The starting design is a 120-residue nanobody that the modelling cannot place with confidence on its target, a GNAT family acetyltransferase from Actinomycetota. All structures and binding outcomes here are predictions, with no measured affinities behind them.

Target sequence: MYMSQSELEPRLFVAADIDSALELNNANSPSVGEIDRSQLEFLIEHSLYSFAIGTAQLHAFCITFAPGAPYTSVNYQWFSRKYSDFVYLDRIVVRENMRNQSLGAKLYAAVEQRMLKDRCAPLLTCEVNLKPPNLGSIRFHNRIGFSEVGQQDSKPGLTVSLLAKTIL

Starting nanobody: QVQLQESGGGLVQPGGSLRLSCTASESIYIFNYIGWYRQISGKERELVARIYRDGGETDYSDSVKGRFTITRDNTKNTVYLQMNSLKRGDTAVYYCNAYRKRVLSSKNIWGQGTQVTVSS

Predicted complex (target, then binder):
């Protein structure tokens, strides 16, 4: 098979990925989601794990944080108040034309395998939009083993479901 | 800026025990390794013990193997060095050290040191 199967497998995010990740993040952020390079560099520099899928042009990436990072997201802060030992998945971004390739699931699996290898924390956390609902994301996260542990209004007009999954 | 705070140094008789603590201002999961170096008067800093993020593997200098134990408590962001069967040659300033390799930079972080004196 001449197809690059390794191109669809998660790898560690590297400095060369920044420009492609910025383009990908901003192309997939229909509400506010635009960030500049400095903001993306901040997220990456303070991340616990960051994974990418792709080569010169990323197909997907994710960013996670450990407790105690200098990150001001109200959802991250909610988990920080409730749990002392967790990994927070801040975002998974998948290129639109690469959806239906299970890349989101592959990124979650990479995070979970690294958490097991490092023996760092028992809990993986994230959130999904509940009102207005992102029904596909809700079904996906339920399917891969997340359970709701809370809800909050993260900003005017947006209620999120706060999710957790025990990693064994 | 990540900061490391040492405690637990002091004066002890030969054969005695001390436990050093190093508490980080952020989660210790962020470090590729964290541990302890010491500086015996008139010598360069030398590794005592460190613990790696990957699998929790540990390194010890030969001079402390079997006497010192490094452990971590991720919930308290703290690494401990249990020092048993202390000898006069263990007298030194002990420094907490942590290494973080980031995507855009790497950082080697040092505490201010705590004095351990083994004397009768």
């Amino acid at each position: 098979m001449y197809m690059s199967q390794s191109e669809l497998e998660p790898r560690l995010f590297v400095a060369a990925d920044i420009d492609s990740a910025l383009e990908l993040n901003n192309a997939n952020s229909p509400s506010v989601g635009e960030i500049d390079r400095s903001q993306l560099e901040f997220l990456i520099e303070h991340s616990l794990y960051s994974f990418a899928i792709g080569t010169a042009q990323l197909h997907a990436f994710c960013i996670t944080f450990a407790p105690g990072a200098p990150y001001t997201s109200v959802n991250y802060q909610w988990f920080s108040r409730k749990y002392s030992d967790f990994v927070y998945l801040d975002r998974i971004v998948v290129r639109e034309n690469m959806r239906n390739q299970s890349l989101g699931a592959k990124l979650y699996a990479a995070v979970e395998q690294r958490m097991l290898k490092d023996r760092c924390a028992p809990l993986l956390t994230c959130e999904v939009n509940l009102k207005p609902p992102n029904l596909g994301s809700i079904r996906f996260h339920n399917r891969i083993g997340f359970s709701e542990v809370g809800q909050q209004d993260s900003k005017p007009g947006l209620t999120v479901s706060l999710l957790a999954k025990t990693i064994l | 800026q990540v900061q490391l705070q040492e405690s637990g140094g002091g004066l002890v008789q030969p054969g005695g025990s001390l436990r050093l603590s190093c508490t980080a201002s952020e989660s210790i999961y962020i470090f590729n390794y964290i541990g302890w170096y010491r500086q015996i008067s008139g010598k360069e800093r030398e590794l005592v013990a460190r613990i790696y993020r990957d699998g929790g593997e540990t390194d010890y200098s030969d001079s402390v193997k079997g006497r010192f134990t490094i452990t971590r408590d991720n919930t308290k962001n703290t690494v401990y060095l249990q020092m048993n069967s202390l000898k006069r040659g263990d007298t030194a300033v002990y420094y907490c050290n942590a290494y973080r390799k980031r995507v855009l930079s790497s950082k080697n972080i040092w505490g201010q040191g705590t004095q351990v004196t083994v004397s009768s």

Residues are numbered sequentially along each chain, not by an antibody scheme. Each design is made from, and compared with, the best one so far, called the template.

## Leucine to tyrosine at 104

What does L104Y do in the binder's CDR3 loop? It is predicted to boost binding, and this design becomes the template. The nanobody now has a defined placement, with Tyr104 lying against the target's helical residues Ala15, Glu41, Ile44 and Glu45, and its backbone hydrogen bonding to Glu45. The broad ring plausibly covers this patch better than leucine can.

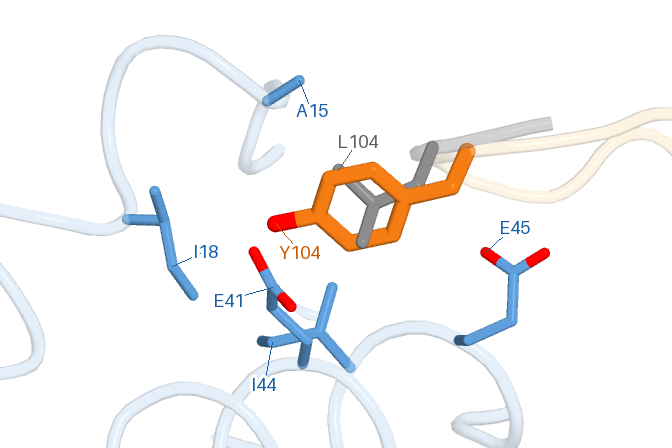
L104Y beside target Ala15, Glu41, Ile44 and Glu45, with the old side chain gray, the new one orange and target residues blue. The close-ups each come from a single predicted structure, whose polar contacts are dashed; some don't hold up in repeat predictions, and the text doesn't count them.

## Proline in CDR2

How does the nanobody take G55P in CDR2? The replacement is predicted to be harmless but no real help, so the template stays. Gly55 makes a backbone-to-backbone hydrogen bond with target Lys117, whereas proline rests against target Asp118 and Arg119. Binder Asp54 also loses a close approach to the like-charged Asp118, so gains and losses may cancel.

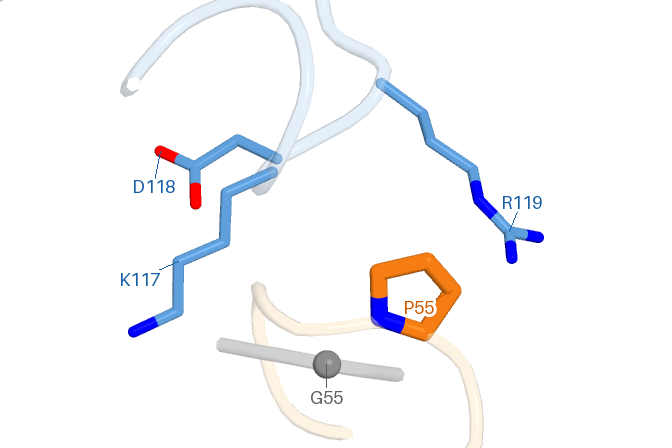
G55P near target Lys117, Asp118 and Arg119, with the old binder laid onto the new pose.

## Valine to isoleucine at 103

Does one extra carbon matter, as in the CDR3 replacement V103I? This design is predicted to bind more weakly and is set aside. Val103 nestles against target Val14, Ala15 and Ile44, its backbone hydrogen bonding to Glu45. With isoleucine there is no reliable placement, which suggests that this hydrophobic patch has little spare room.

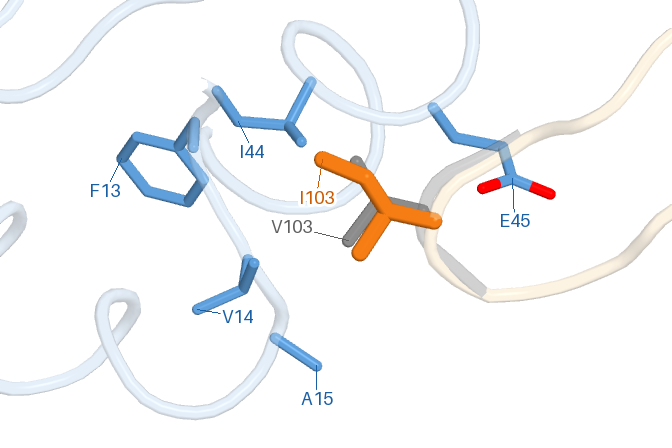
V103I with target Val14, Ala15, Ile44 and Glu45.

## Tyrosine to arginine at 29

What happens when Y29R trades a ring for a positive charge in CDR1? Predicted binding is boosted greatly, giving a new template. Tyr29 touches target Leu48, Ala66, Cys120 and Ala121, and hydrogen bonds to Asp85 and the Phe86 backbone. Arg29 lies along target Ala66, Pro67 and Cys120, hydrogen bonds to the Cys120 backbone and forms a salt bridge with Asp85. Pairing opposite charges while retaining some packing probably explains the gain.

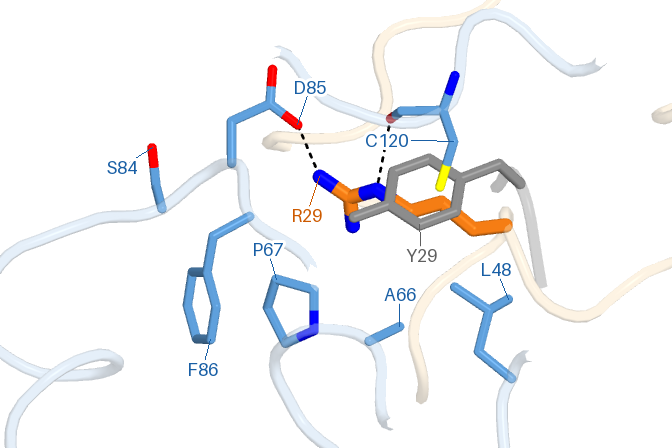
Y29R among target Leu48, Ala66, Pro67, Asp85, Phe86 and Cys120.

## Proline with Arg29 present

How does G55P fare on this template? It is predicted to be very harmful, and glycine stays. The template retains the backbone bond from Gly55 to target Lys117, while the proline design cannot be docked with confidence. Proline restricts the backbone and lacks an amide hydrogen, which the loop may tolerate poorly in this setting.

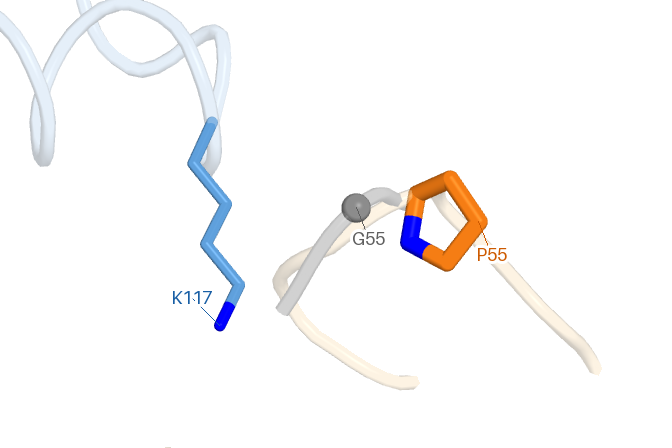
G55P beside target Lys117.

## Positions 27, 102 and 103

What about S27M in CDR1, together with R102K and V103Y in CDR3? The combination is predicted to diminish binding sharply and is dropped. In the template, Ser27 grazes target Ala66 and Pro67, Arg102 leans on target Glu45, and Val103 occupies its hydrophobic patch. The new design finds no convincing position. Crowding by tyrosine would fit the isoleucine result, but no single replacement can be blamed.

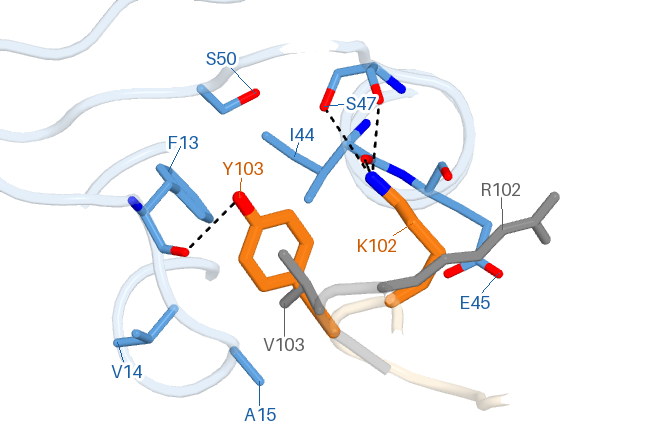
V103Y and R102K near target Val14, Ala15, Ile44 and Glu45.

## Serine to aspartate at 105

Suppose S105D puts an acid into CDR3: what follows? The design is predicted to bind far more weakly, so serine remains. Ser105 hydrogen bonds to target Glu45 through both backbone and side chain, but aspartate keeps no lasting contact. Repulsion between the two acids is a likely cause, and a new salt bridge from binder Arg102 to Glu45 does not make up for it.

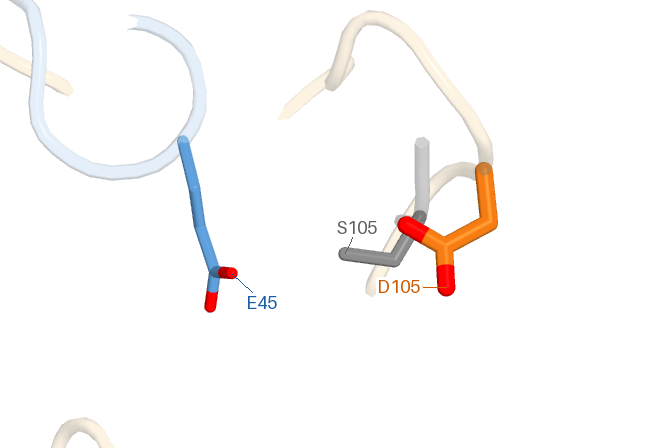
S105D next to target Glu45.

## Lysine to serine at 107

Further along CDR3, what is the effect of K107S? It is predicted to be helpful and joins the template. Neither lysine nor serine touches the target consistently, so the contacts do not explain the gain.

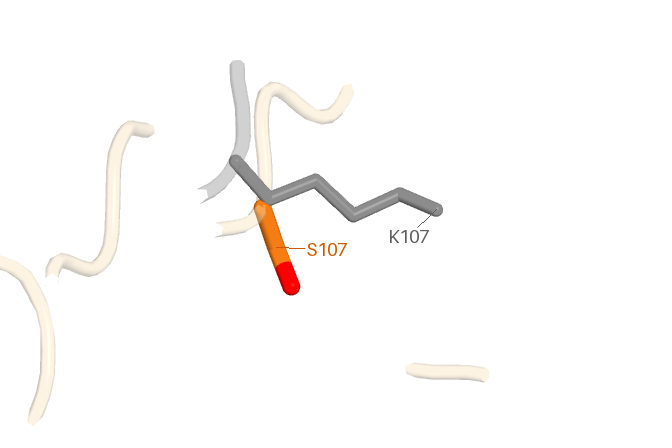
K107S, with no target residue near enough to draw.

## Proline with Ser107 present

Does this template respond differently to G55P? No, the replacement is again predicted to diminish binding severely, and it is left out. Glycine's backbone bond to target Lys117 once more gives way to an uncertain placement, consistent with a loop that still accommodates proline poorly.

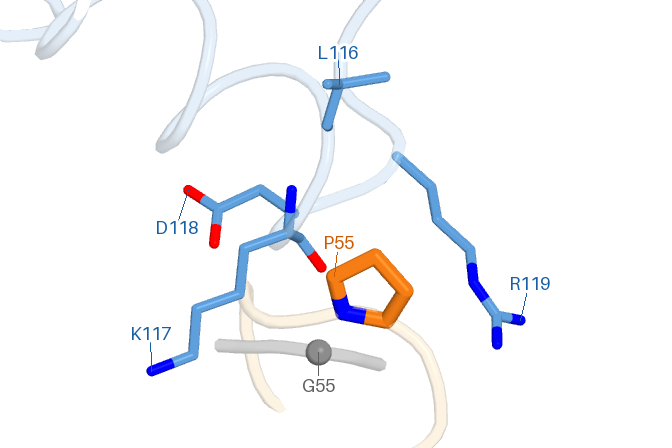
G55P near target Leu116, Lys117, Asp118 and Arg119, with the variant laid onto the earlier design's pose.

## Positions 30, 31 and 55

And if G55P comes with I30T and F31L in CDR1? This design is predicted to bind more tightly, and all three replacements enter the template. Binder position 30 only brushes target Leu48 before and after, and position 31 has no stable contact either way. Pro55 exchanges glycine's bond to target Lys117 for packing against Asp118 and Arg119.

Elsewhere, binder Asp54 is relieved of its closeness to target Asp118. Binder Arg102 gains a hydrogen bond to the backbone of target Glu45, while binder Arg100 loses one to that of target Ser47. The smaller CDR1 side chains may let the loops settle around proline, but the credit belongs to the combination.

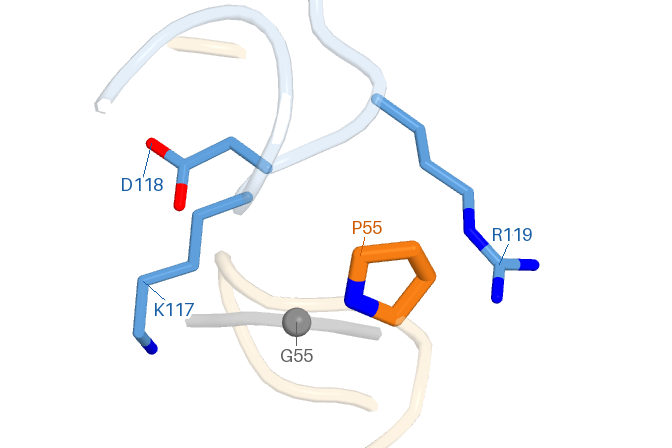
G55P with target Lys117, Asp118 and Arg119, the old binder superposed on the new pose.

## Glycine to isoleucine at 56

What does G56I bring to the neighbouring CDR2 position? It is predicted to be harmful and is not kept. Gly56 has no regular partner, while isoleucine takes over target Asp118 and Arg119 from binder Pro55. Binder Asp54 gains a salt bridge to target Arg114, binder Arg53 moves clear of that like charge, and framework Arg72 hydrogen bonds to the target's Arg119 backbone. These apparent gains may be outweighed by displacing proline or straining the loop.

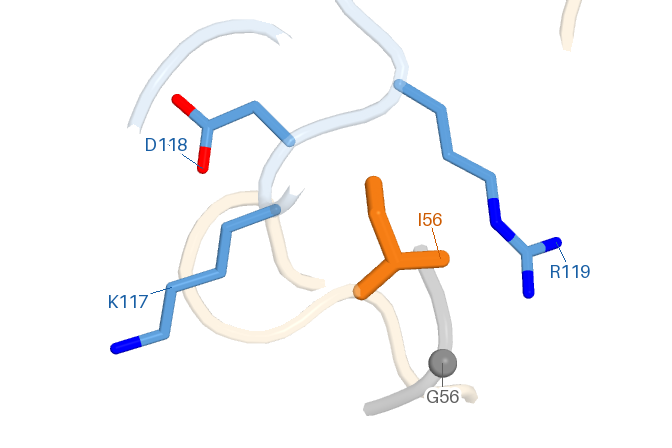
G56I alongside target Lys117, Asp118 and Arg119.

## Arginine to valine at 102

How does CDR3 respond to the shorter side chain of R102V? Predicted binding falls steeply, and the template is unchanged. Arg102 lies against target Glu45 and hydrogen bonds to its backbone, whereas the valine design has no dependable placement. Valine's short reach and lack of a side-chain hydrogen bond donor may both matter.

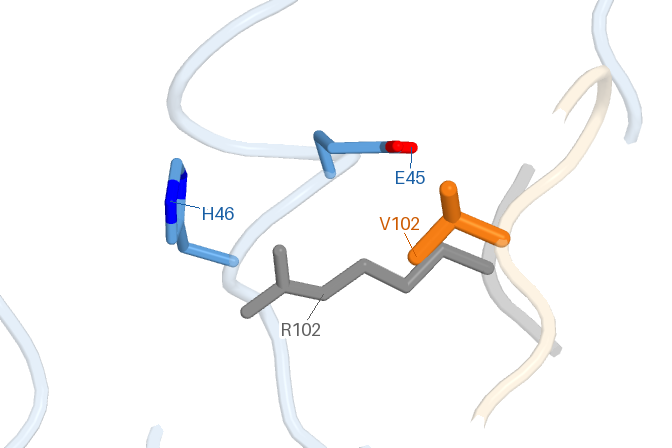
R102V near target Glu45 and His46, with the variant laid onto the earlier design's pose.

## Arginine to histidine at 102

What about a polar ring at the same position, R102H? The design is predicted to bind more weakly than the template, so arginine stays. Histidine preserves both the packing on target Glu45 and the bond to its backbone, perhaps explaining a milder loss than with valine. The contacts leave the deficit itself unexplained, though arginine's positive charge may suit this acidic patch.

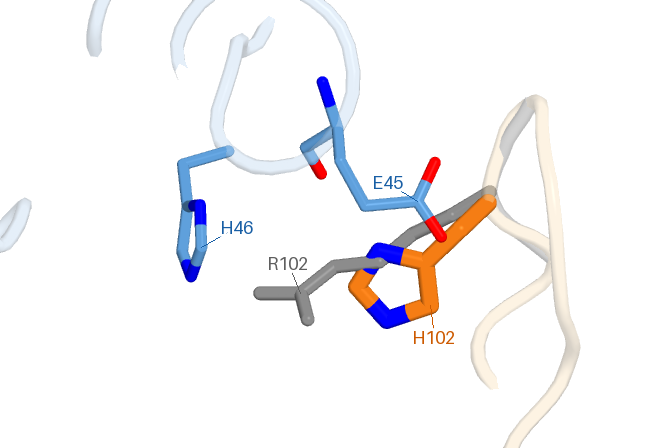
R102H beside target Glu45 and His46.

## Asparagine to aspartate at 32

Does adding negative charge to CDR1 with N32D make a difference? Binding is predicted to stay about the same, and the template keeps asparagine. Neither residue engages the target steadily, so the charge probably has little to act on.

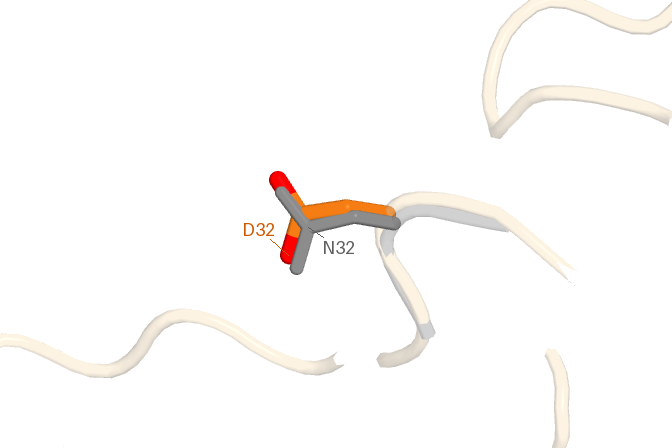
N32D, with no target residue within drawing range.

## Aspartate to glutamate at 54

What comes of lengthening a CDR2 acid with D54E? The replacement is predicted to diminish binding and is discarded. Both acids form a salt bridge with target Lys117. Glutamate adds packing against that lysine but also approaches target Asp118, and the repulsion may cost more than the packing returns.

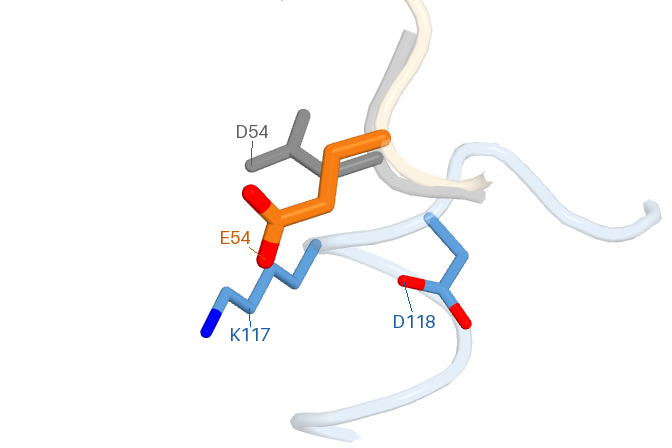
D54E with target Lys117 and Asp118.

## The resulting design

The best design carries Y29R, I30T, F31L, G55P, L104Y and K107S. It has a confidently modelled interface and is predicted to bind far more tightly than the starting nanobody.

Its sequence: QVQLQESGGGLVQPGGSLRLSCTASESIRTLNYIGWYRQISGKERELVARIYRDPGETDYSDSVKGRFTITRDNTKNTVYLQMNSLKRGDTAVYYCNAYRKRVYSSSNIWGQGTQVTVSS

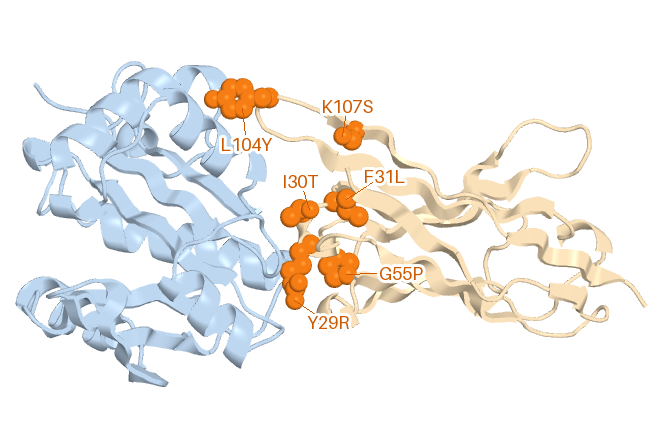
The whole final complex, target pale blue and binder pale orange, with side chains that differ from the start as orange spheres.

So what does this target want? Around target Ala15, Ile44 and Glu45, the predictions favor a CDR3 with arginine at 102, compact valine at 103, aromatic tyrosine at 104 and small, neutral serine at 105. Each hydrogen bonds with Glu45, often through its own backbone.

On the target's loops, they favor a long, positive Arg29 that pairs with target Asp85 and reaches the Cys120 backbone. In CDR2, short Asp54 meets target Lys117, and Pro55 covers target Asp118 and Arg119, although proline appears in an improved design only alongside Thr30 and Leu31. Framework Arg72, Asn74 and Thr75 add contacts whose importance is untested.

The predictions argue against extra bulk at binder position 103, isoleucine at 56, shortening Arg102, and bringing an acid close to target Glu45 or Asp118.